# Shaping an antibody against Mod(Mdg4)-h53.6

The target is Mod(Mdg4)-h53.6 from mosquitoes of the Culex pipiens complex, possibly represented here by a single domain.

Target sequence: MWYERELQFIENRRGGFSLKYRGYLFTTERRYNNTVNWVCNKNSNSKLRCPARCVTQGNRMIKFGKRRHNHGAVYGVVAKLPVEK

The site combines strands and loops, with aromatic, polar and charged side chains. The binder is an antibody Fv, numbered sequentially along each chain.

Starting design: VH: DVQLQESGPSLVKPSQTLSLTCSVTGDSIRNHPRSWIRKFPGNRLEYMGYVLFYYFLFYNPSLKSRISITRDTSKNQYYLDLNSVTTEDTATYYCANNNFQYWGQGTLVTVSA VL: DIVLTQSPATLSVTPGNSVSLSCRASQSVNNFLHWYQQKSHESPRLLIKAASTRQSGIPSRFSGSGSGTDFTLSINSVETEDFGMYFCQQSVTTNLTFGGGTKLEIK

Computed backbone of the complex, before any changes:
């Protein structure tokens, strides 16, 4: 099910992008034109291996995968990511 | 409070590049997409596209490769460049935020010899 | 592209009467259909988001309904300040599109 949301995107230091949504961070997994498949940034954490995924189309449409985050939201951690000047 | 304001020339000759600036106050353009919309004579609205990052943007296919939308976060401004204009590009140009709650006042650009 | 067809093109009404404006989409837009008002020499003003959600500061005489392909903006007891253009807009696709508009004018 698609939702229209005000999505926040953060440019990483090396030119990649992160999606911030409701205290969770996602990194790109695959990109096709205006569609991006995202995976939780904790997916690469060897203990958590967070399975949460979502898909965005353009800058406002989001669809959530069936798997939930296996950890809590991290509102204070976003400050560690590089931001555009 | 959030304000958007378009600026640029009101008259452009055919074949030239139309260049406009949107100046934003009361809100940062850094992390939110920024849009351009135009209204033709006869009240037809056309979405032109948005910019967020250099590699994260969208342009209306009807404008093909003629359009470029860029930004300067240090000035909190973003820009529209439309190449090779014709009289059919005569319109009022608006900048707007991503949820279209805030719009600039609009600027009429006439393309005429 | 999704084509939005608004009807009628012009609606003449005496203040105090009620009107309904139609917007039809060439394919389903679910509830991702929004309504704007634009008076002469002004920028568009967002009235209704997501088919039926009235925005802050918009009078209760404005209401929206519909889903899928058929949408209606209703204005109960039109006031003189309501005259102007009304546009629908879909956001289900990245290439946003607008309807051709309905001009609401005094009868």
């Amino acid at each position: 099910m698609w939702y229209e949301r005000e999505l926040q995107f953060i440019e990483n230091r090396r030119g990649g992008f992160s999606l911030k949504y409701r205290g969770y961070l996602f990194t790109t997994e695959r990109r096709y034109n205006n569609t991006v498949n995202w995976v939780c940034n904790k997916n690469s954490n060897s203990k958590l291996r967070c399975p949460a995924r979502c898909v965005t189309q353009g800058n406002r449409m989001i669809k959530f995968g069936k798997r939930r985050h296996n950890h809590g939201a991290v509102y204070g951690v976003v400050a560690k990511l590089p931001v555009e000047k | 409070d959030v304000q958007l304001q378009e600026s640029g020339p009101s008259l452009v000759k055919p074949s030239q590049t139309l260049s406009l600036t949107c100046s934003v106050t009361g809100d940062s353009i850094r992390n939110h997409p920024r849009s351009w919309i135009r209204k033709f004579p006869g009240n037809r609205l056309e979405y032109m596209g948005y910019v967020l990052f250099y590699y994260f943007l969208f342009y209306n296919p009807s404008l093909k490769s003629r359009i470029s939308i860029t930004r300067d976060t240090s000035k909190n401004q973003y820009y529209l460049d439309l190449n090779s204009v014709t009289t059919e590009d005569t319109a009022t140009y608006y900048c707007a935020n991503n949820n279209f709650q805030y719009w600039g006042q609009g600027t009429l650009v006439t393309v005429s010899a | 592209d999704i084509v939005l067809t608004q009807s009628p093109a012009t609606l003449s009404v005496t203040p105090g009467n009620s009107v309904s404006l139609s917007c039809r989409a060439s394919q389903s837009v679910n509830n991702f259909l929004h309504w704007y008002q634009q008076k002469s020499h002004e920028s568009p003003r967002l009235l209704i988001k997501a088919a039926s959600t009235r925005q802050s500061g918009i009078p209760s005489r404005f209401s929206g309904s519909g889903s899928g392909t058929d949408f209606t903006l209703s204005i109960n007891s039109v006031e003189t300040e309501d005259f102007g253009m009304y546009f629908c807009q879909q956001s289900v696709t990245t290439n946003l599109t607008f309807g051709g508009g309905t001009k609401l004018e005094i009868k």

All structures and outcomes here are computed, not measured, and real binding may differ. Each round is compared with the current lead, initially the starting design, and its swaps carry forward only if it improves on that lead.

## The light-chain loops and CDR-H2

Light-chain Ser91 hydrogen-bonds to target Glu4. Is there any binding benefit from p.Ser91Asp?

None: it is predicted to be a large liability. The complex cannot be modelled reliably, but a larger, negative side chain probably sits badly beside a glutamate.

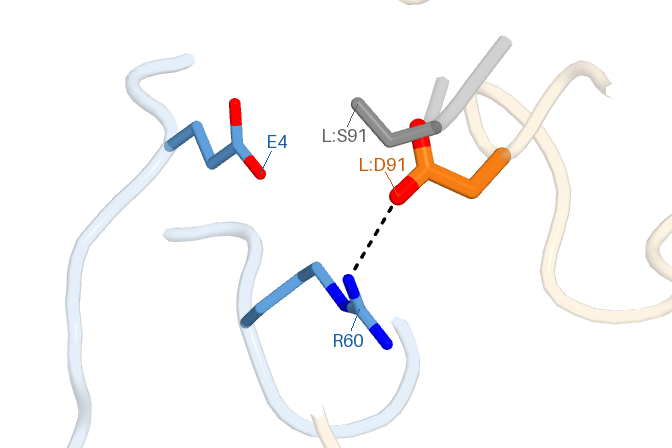
Light-chain p.Ser91Asp is shown with target Glu4 and Arg60, with the old side chain gray, the new one orange and target residues blue. The close-ups each come from a single predicted structure, whose polar contacts are dashed; the discussion ignores those that don't recur across predictions.

Heavy-chain Tyr55 rests against target Phe17. What is the effect of p.Tyr55Arg on predicted binding?

Neutral, so tyrosine stays. Arginine hydrogen-bonds to the backbone of target Gly15 but lies near the similarly charged target Arg31, and heavy-chain His32 loses contact with target Glu6. These changes may cancel out.

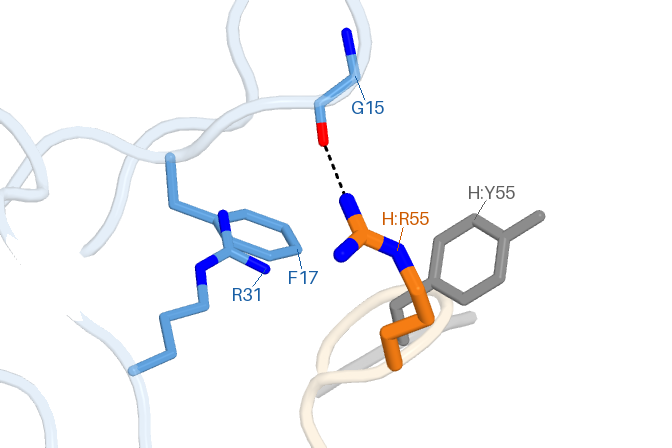
Heavy-chain p.Tyr55Arg is shown with target Gly15, Phe17 and Arg31.

Heavy-chain Leu52 contacts target Phe9, light-chain Phe32 meets target Glu4 and Met61, and light-chain Thr94 grazes target Asn34, Gln57 and Gly58. Does combining heavy-chain p.Leu52Phe with light-chain p.Phe32Gln/p.Thr94Ser cost affinity?

Yes, predicted affinity drops sharply. No dependable arrangement emerges. Losing the light-chain ring or crowding target Phe9 could contribute, but the swaps cannot be separated.

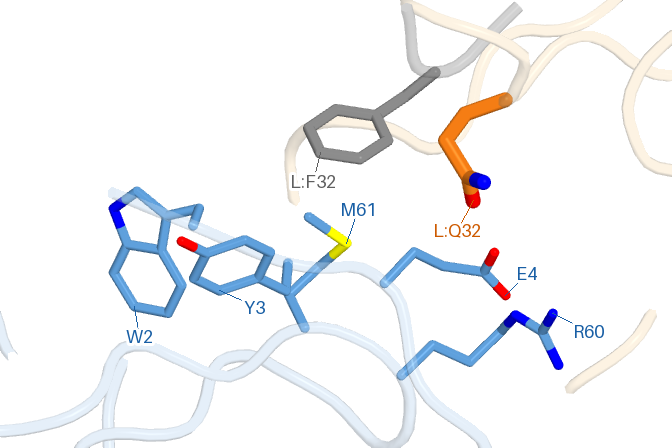
Light-chain p.Phe32Gln is shown with target Trp2, Glu4 and Met61.

Heavy-chain His32 touches target Glu6, heavy-chain Tyr50 meets target Asn59, and heavy-chain Phe56 lies against target Phe9 and Phe17. How does p.His32Met/p.Tyr50Thr/p.Phe56Gly affect recognition?

Recognition is expected to suffer badly. The binder's placement is uncertain, though removing two large rings plausibly strips away useful packing surface.

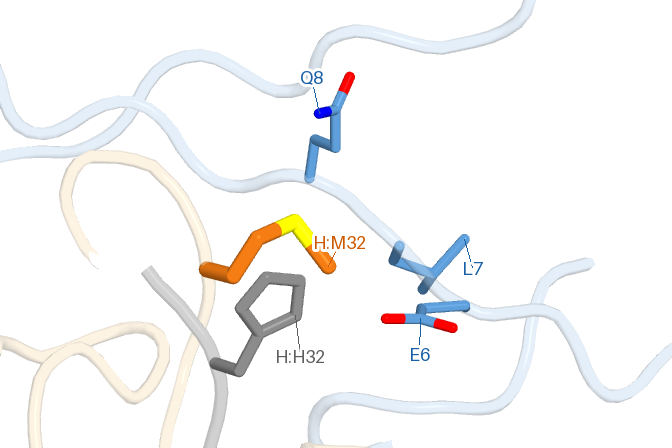
Heavy-chain p.His32Met is shown with target Glu6, Leu7 and Gln8.

Heavy-chain Pro33 sits against target Asn59, while heavy-chain Phe56 covers target Phe9 and Phe17. Does p.Pro33Thr/p.Phe56Glu bring any binding benefit?

No, it is a predicted liability. The new contacts are unresolved, but a charged glutamate would seem a poor partner for the target's aromatic patch.

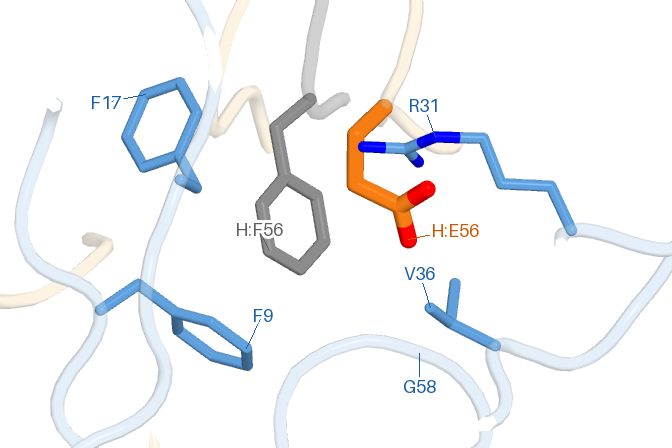
Heavy-chain p.Phe56Glu is shown with target Phe9, Phe17 and Arg31.

Heavy-chain Asn31 skims target Leu7, Gln8 and Phe9, while heavy-chain Tyr50 and Phe56 meet target Asn59 and the aromatic patch, respectively. In brief, what does p.Asn31Ala/p.Tyr50His/p.Phe56Tyr do to binding?

The computed effect is strongly negative. Without a trustworthy structure the cause stays open, although keeping rings at heavy-chain positions 50 and 56 is evidently not enough here.

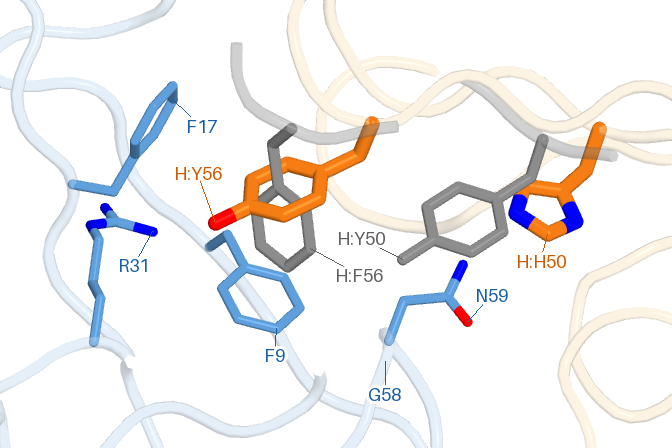
Heavy-chain p.Tyr50His/p.Phe56Tyr is shown with target Phe9, Phe17 and Asn59.

## CDR-H1 and the surrounding interface

Heavy-chain Asn31 lightly touches target Leu7 through Phe9, and its neighbours His32 and Pro33 contact target Glu6 and Asn59, respectively. Does the p.Asn31Thr/p.His32Lys/p.Pro33Ala variant lose affinity?

No, it gains predicted affinity and becomes the current lead. Heavy-chain Thr31 settles against target Phe9, their backbones hydrogen-bonded. Heavy-chain Lys32 forms a salt bridge with target Glu6 and touches target Gln8, while heavy-chain Ala33 still meets target Asn59. Elsewhere, heavy-chain Tyr50 reaches target Gly58 and light-chain Phe32 reaches target Trp2, though heavy-chain Asn98 loses hydrogen bonds to target Asn59 and Arg60. Backbone pairing and complementary charge probably outweigh that loss, but the credit belongs to the swaps together.

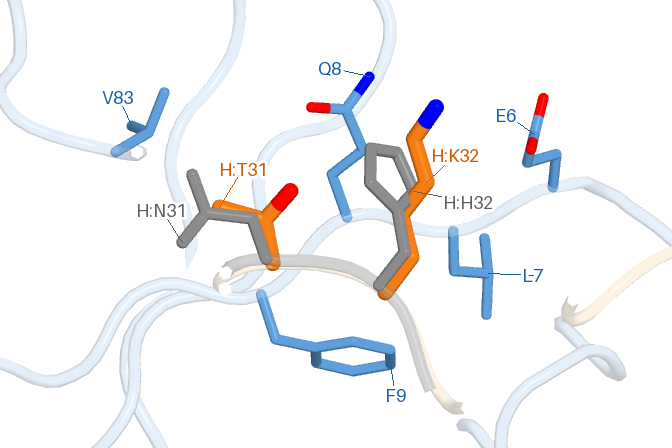
Heavy-chain p.Asn31Thr/p.His32Lys is shown with target Glu6, Gln8 and Phe9.

Heavy-chain Ser28 has no lasting target contact, whereas light-chain Ser91 hydrogen-bonds to target Glu4. What happens to recognition with heavy-chain p.Ser28His and light-chain p.Ser91Asn?

Modelled recognition suffers greatly. The histidine finds no steady partner and the asparagine keeps the hydrogen bond, so the contacts do not explain the drop. Together with the aspartate result, it may mean that light-chain position 91 has little spare room.

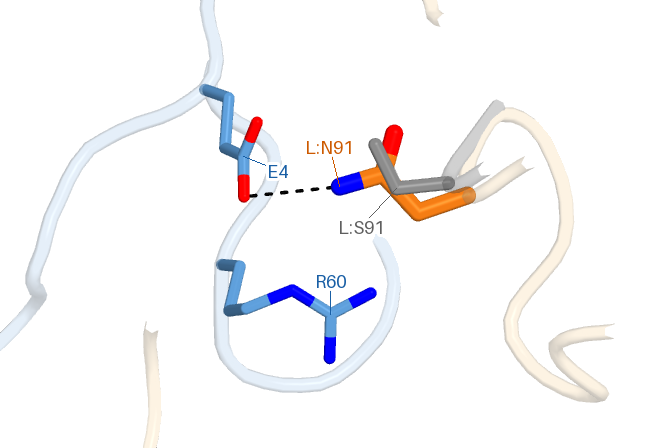
Light-chain p.Ser91Asn is shown with target Glu4 and Arg60.

Heavy-chain Arg30 leans on target Glu84. Is there any binding benefit from p.Arg30Lys?

Neither benefit nor harm is predicted, and arginine stays. Lysine only brushes target Phe9. The backbone of light-chain Val92 gains a hydrogen bond to target Gln57, while heavy-chain Tyr50 leaves target Gly58. The contact with target Glu84 seems dispensable.

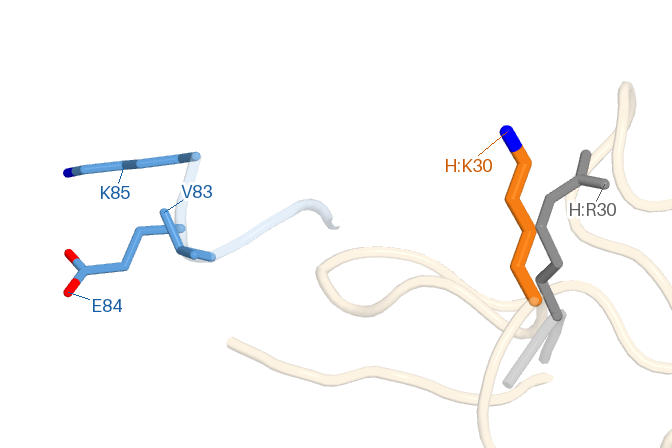
Heavy-chain p.Arg30Lys is shown with target Val83, Glu84 and Lys85.

Heavy-chain Ser28 lacks a steady target partner, heavy-chain Arg30 meets target Glu84, and heavy-chain Phe56 contacts target Phe9 and Phe17. What is the expected effect of p.Ser28Arg/p.Arg30Tyr/p.Phe56Met on binding?

Negative. The new arginine stays unengaged, the tyrosine meets target Leu81 and Glu84, and the methionine keeps the aromatic partners while adding target Asn59. The backbone of light-chain Val92 again bonds to target Gln57. The cost may lie elsewhere: heavy-chain Tyr50 leaves target Gly58, and heavy-chain Tyr55 loses a backbone hydrogen bond to target Arg31.

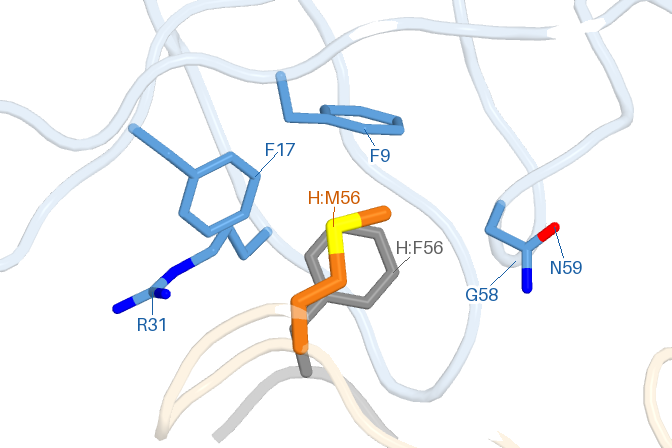
Heavy-chain p.Phe56Met is shown with target Phe9, Phe17 and Asn59.

Heavy-chain Tyr50 lies across target Gly58 and Asn59. Does the p.Tyr50Phe variant lose affinity?

No, predicted affinity is preserved, and the current lead stands. Phenylalanine keeps the same partners, and light-chain Thr94 gains a hydrogen bond to target Asn34. The tyrosine hydroxyl appears unnecessary.

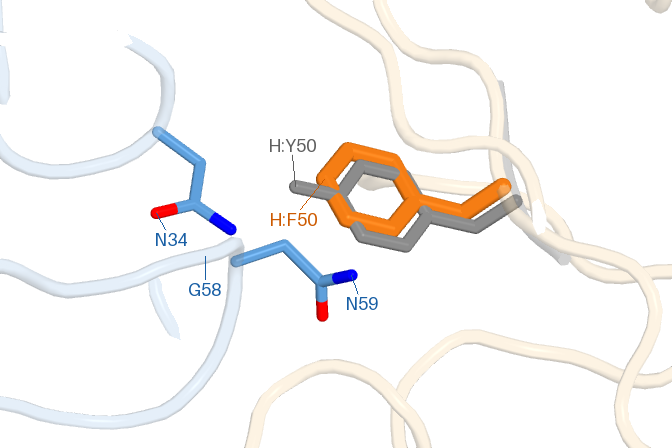
Heavy-chain p.Tyr50Phe is shown with target Asn34, Gly58 and Asn59.

## CDR-H2 and CDR-H3

Heavy-chain Leu57 grazes target Asn34, and heavy-chain Asn98 now only skims target Glu6, Leu7, Asn59 and Arg60. How does p.Leu57Lys/p.Asn98Ser change recognition?

Predicted recognition improves, and both swaps join the current lead. The serine hydrogen-bonds to target Glu6, which heavy-chain Asn99 now also touches, while the lysine remains marginal. A smaller polar side chain may fit position 98 better, although neither swap is tested alone.

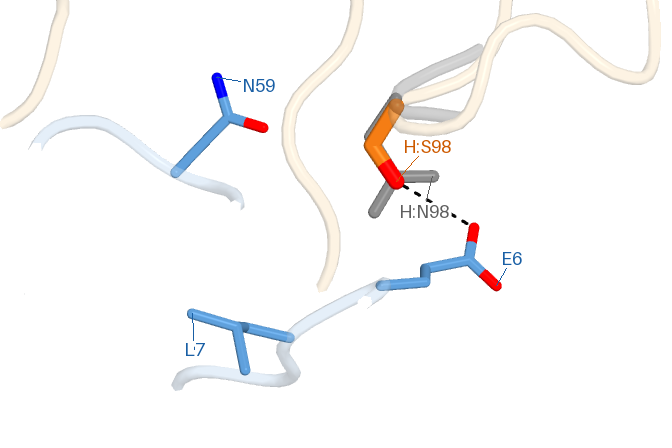
Heavy-chain p.Asn98Ser is shown with target Glu6, Leu7 and Asn59.

Heavy-chain Tyr55 makes a backbone hydrogen bond to target Arg31, heavy-chain Phe56 contacts target Phe9, Phe17 and Gly58, and light-chain Asn95 has no stable target contact. Does binding benefit from heavy-chain p.Tyr55Arg/p.Phe56Asn with light-chain p.Asn95Pro?

No, the combination is a large predicted liability. None of the new residues holds the target. Heavy-chain Phe100 leaves target Arg60, and light-chain Thr94 leaves target Asn34. Target Glu6 gains a hydrogen bond from heavy-chain Asn97 but also an acidic neighbour, heavy-chain Asp27. Since the arginine alone is neutral in the starting design, the lost phenylalanine or the rigid proline is the likelier cause.

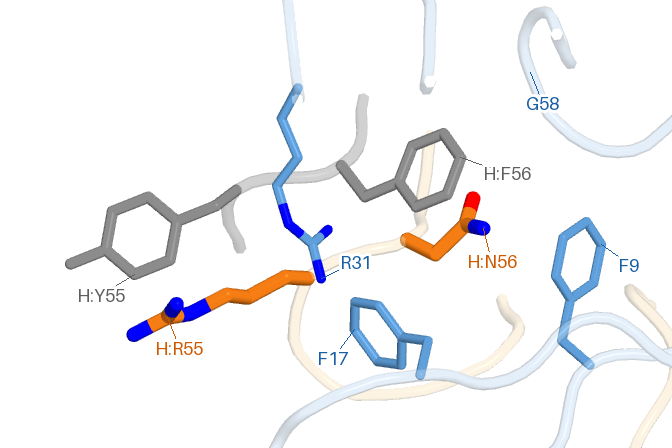
Heavy-chain p.Tyr55Arg/p.Phe56Asn is shown with target Phe9, Phe17 and Arg31.

Heavy-chain Asn99 touches target Glu6. What is the effect of p.Asn99Leu on computed binding?

Positive, making this the current lead. Leucine nestles against target Glu4, Arg5, Glu6 and Arg60. Charged side chains have nonpolar stems, which probably suit its hydrocarbon surface. Heavy-chain Thr31 also gains a hydrogen bond to target Gln8. The improvement comes despite heavy-chain Asp27 nearing target Glu6, heavy-chain Ser98 losing its bond to that glutamate, and heavy-chain Phe100 and light-chain Leu96 leaving target Arg60.

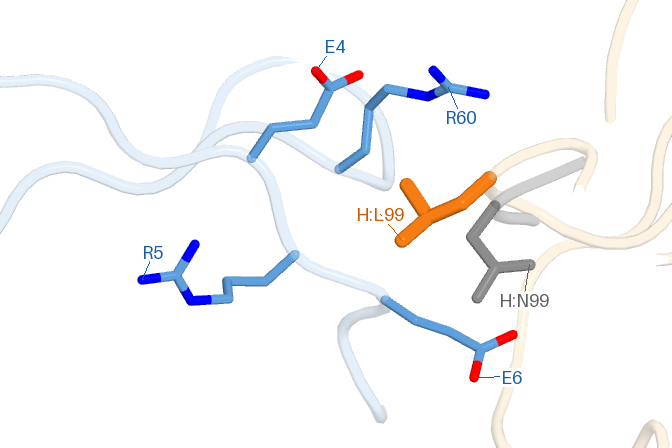
Heavy-chain p.Asn99Leu is shown with target Glu4, Arg5, Glu6 and Arg60.

Heavy-chain Leu99 now sits among target Glu4, Arg5, Glu6 and Arg60. Does the p.Leu99Glu variant lose affinity?

Yes, a large loss is predicted. Glutamate touches target Glu6 and hydrogen-bonds to its backbone, but gives up the wider packing. Heavy-chain Ser98 loses a hydrogen bond to target Asn59, and light-chain Ser91 leaves target Arg60. Burying an acid near the target's glutamates likely costs more than its arginines repay.

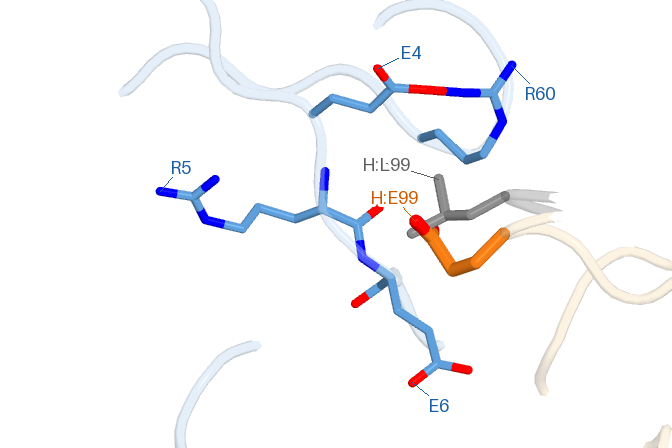
Heavy-chain p.Leu99Glu is shown with target Glu4, Arg5, Glu6 and Arg60.

Heavy-chain Leu52 contacts target Phe9, heavy-chain Tyr55 bonds through its backbone to target Arg31, and heavy-chain Phe58 brushes target Asn34. What does p.Leu52Phe/p.Tyr55Leu/p.Phe58Ile do to recognition?

Recognition is predicted to suffer. The new phenylalanine still meets target Phe9, but the leucine finds no steady partner and the isoleucine remains peripheral. Light-chain Thr94 and Leu96 gain contacts with target Gln57 and Arg60, respectively, while heavy-chain Thr31 releases target Gln8. The lost hydrogen bonds may outweigh the added packing.

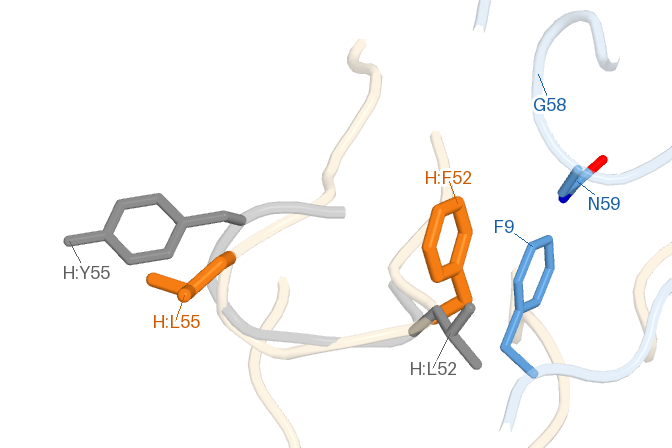
Heavy-chain p.Leu52Phe/p.Tyr55Leu is shown with target Phe9, Gly58 and Asn59.

## The whole interface

The best design carries heavy-chain p.Asn31Thr/p.His32Lys/p.Pro33Ala/p.Leu57Lys/p.Asn98Ser/p.Asn99Leu and an unchanged light chain. It is predicted to bind far better than the starting design, with a confidently modelled interface.

Final design: VH: DVQLQESGPSLVKPSQTLSLTCSVTGDSIRTKARSWIRKFPGNRLEYMGYVLFYYFKFYNPSLKSRISITRDTSKNQYYLDLNSVTTEDTATYYCANSLFQYWGQGTLVTVSA VL: DIVLTQSPATLSVTPGNSVSLSCRASQSVNNFLHWYQQKSHESPRLLIKAASTRQSGIPSRFSGSGSGTDFTLSINSVETEDFGMYFCQQSVTTNLTFGGGTKLEIK

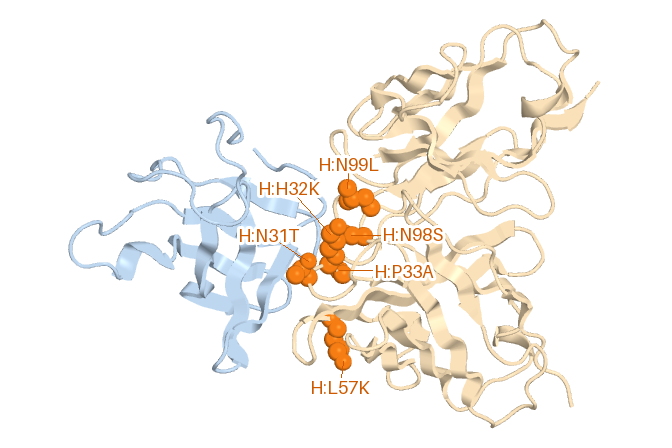
The final complex is shown with the target pale blue, the binder pale orange and side chains that differ from the start as orange spheres.

Around target Glu4 through Glu6, the predictions favor nonpolar leucine at heavy-chain position 99, the only gain traced to a single swap. Within combinations, they favor heavy-chain Lys32 opposite target Glu6, heavy-chain Thr31 along target Gln8 and Phe9, and small heavy-chain Ala33 and Ser98 beside target Asn59.

They also favor keeping hydrophobic heavy-chain Leu52, Phe53 and Phe56 on the patch formed by target Phe9 and Phe17, although position 53 is never varied. At heavy-chain position 50, either tyrosine or phenylalanine serves. Light-chain Phe32 supplies a ring against target Trp2 and Met61, while light-chain His34 and Ser91 supply hydrogen bonds to target Glu4.

The clearest things to avoid are acids at light-chain position 91 and heavy-chain position 99. Replacing heavy-chain Phe56 also looks risky: every round that does so fares worse in the predictions, though always alongside other swaps.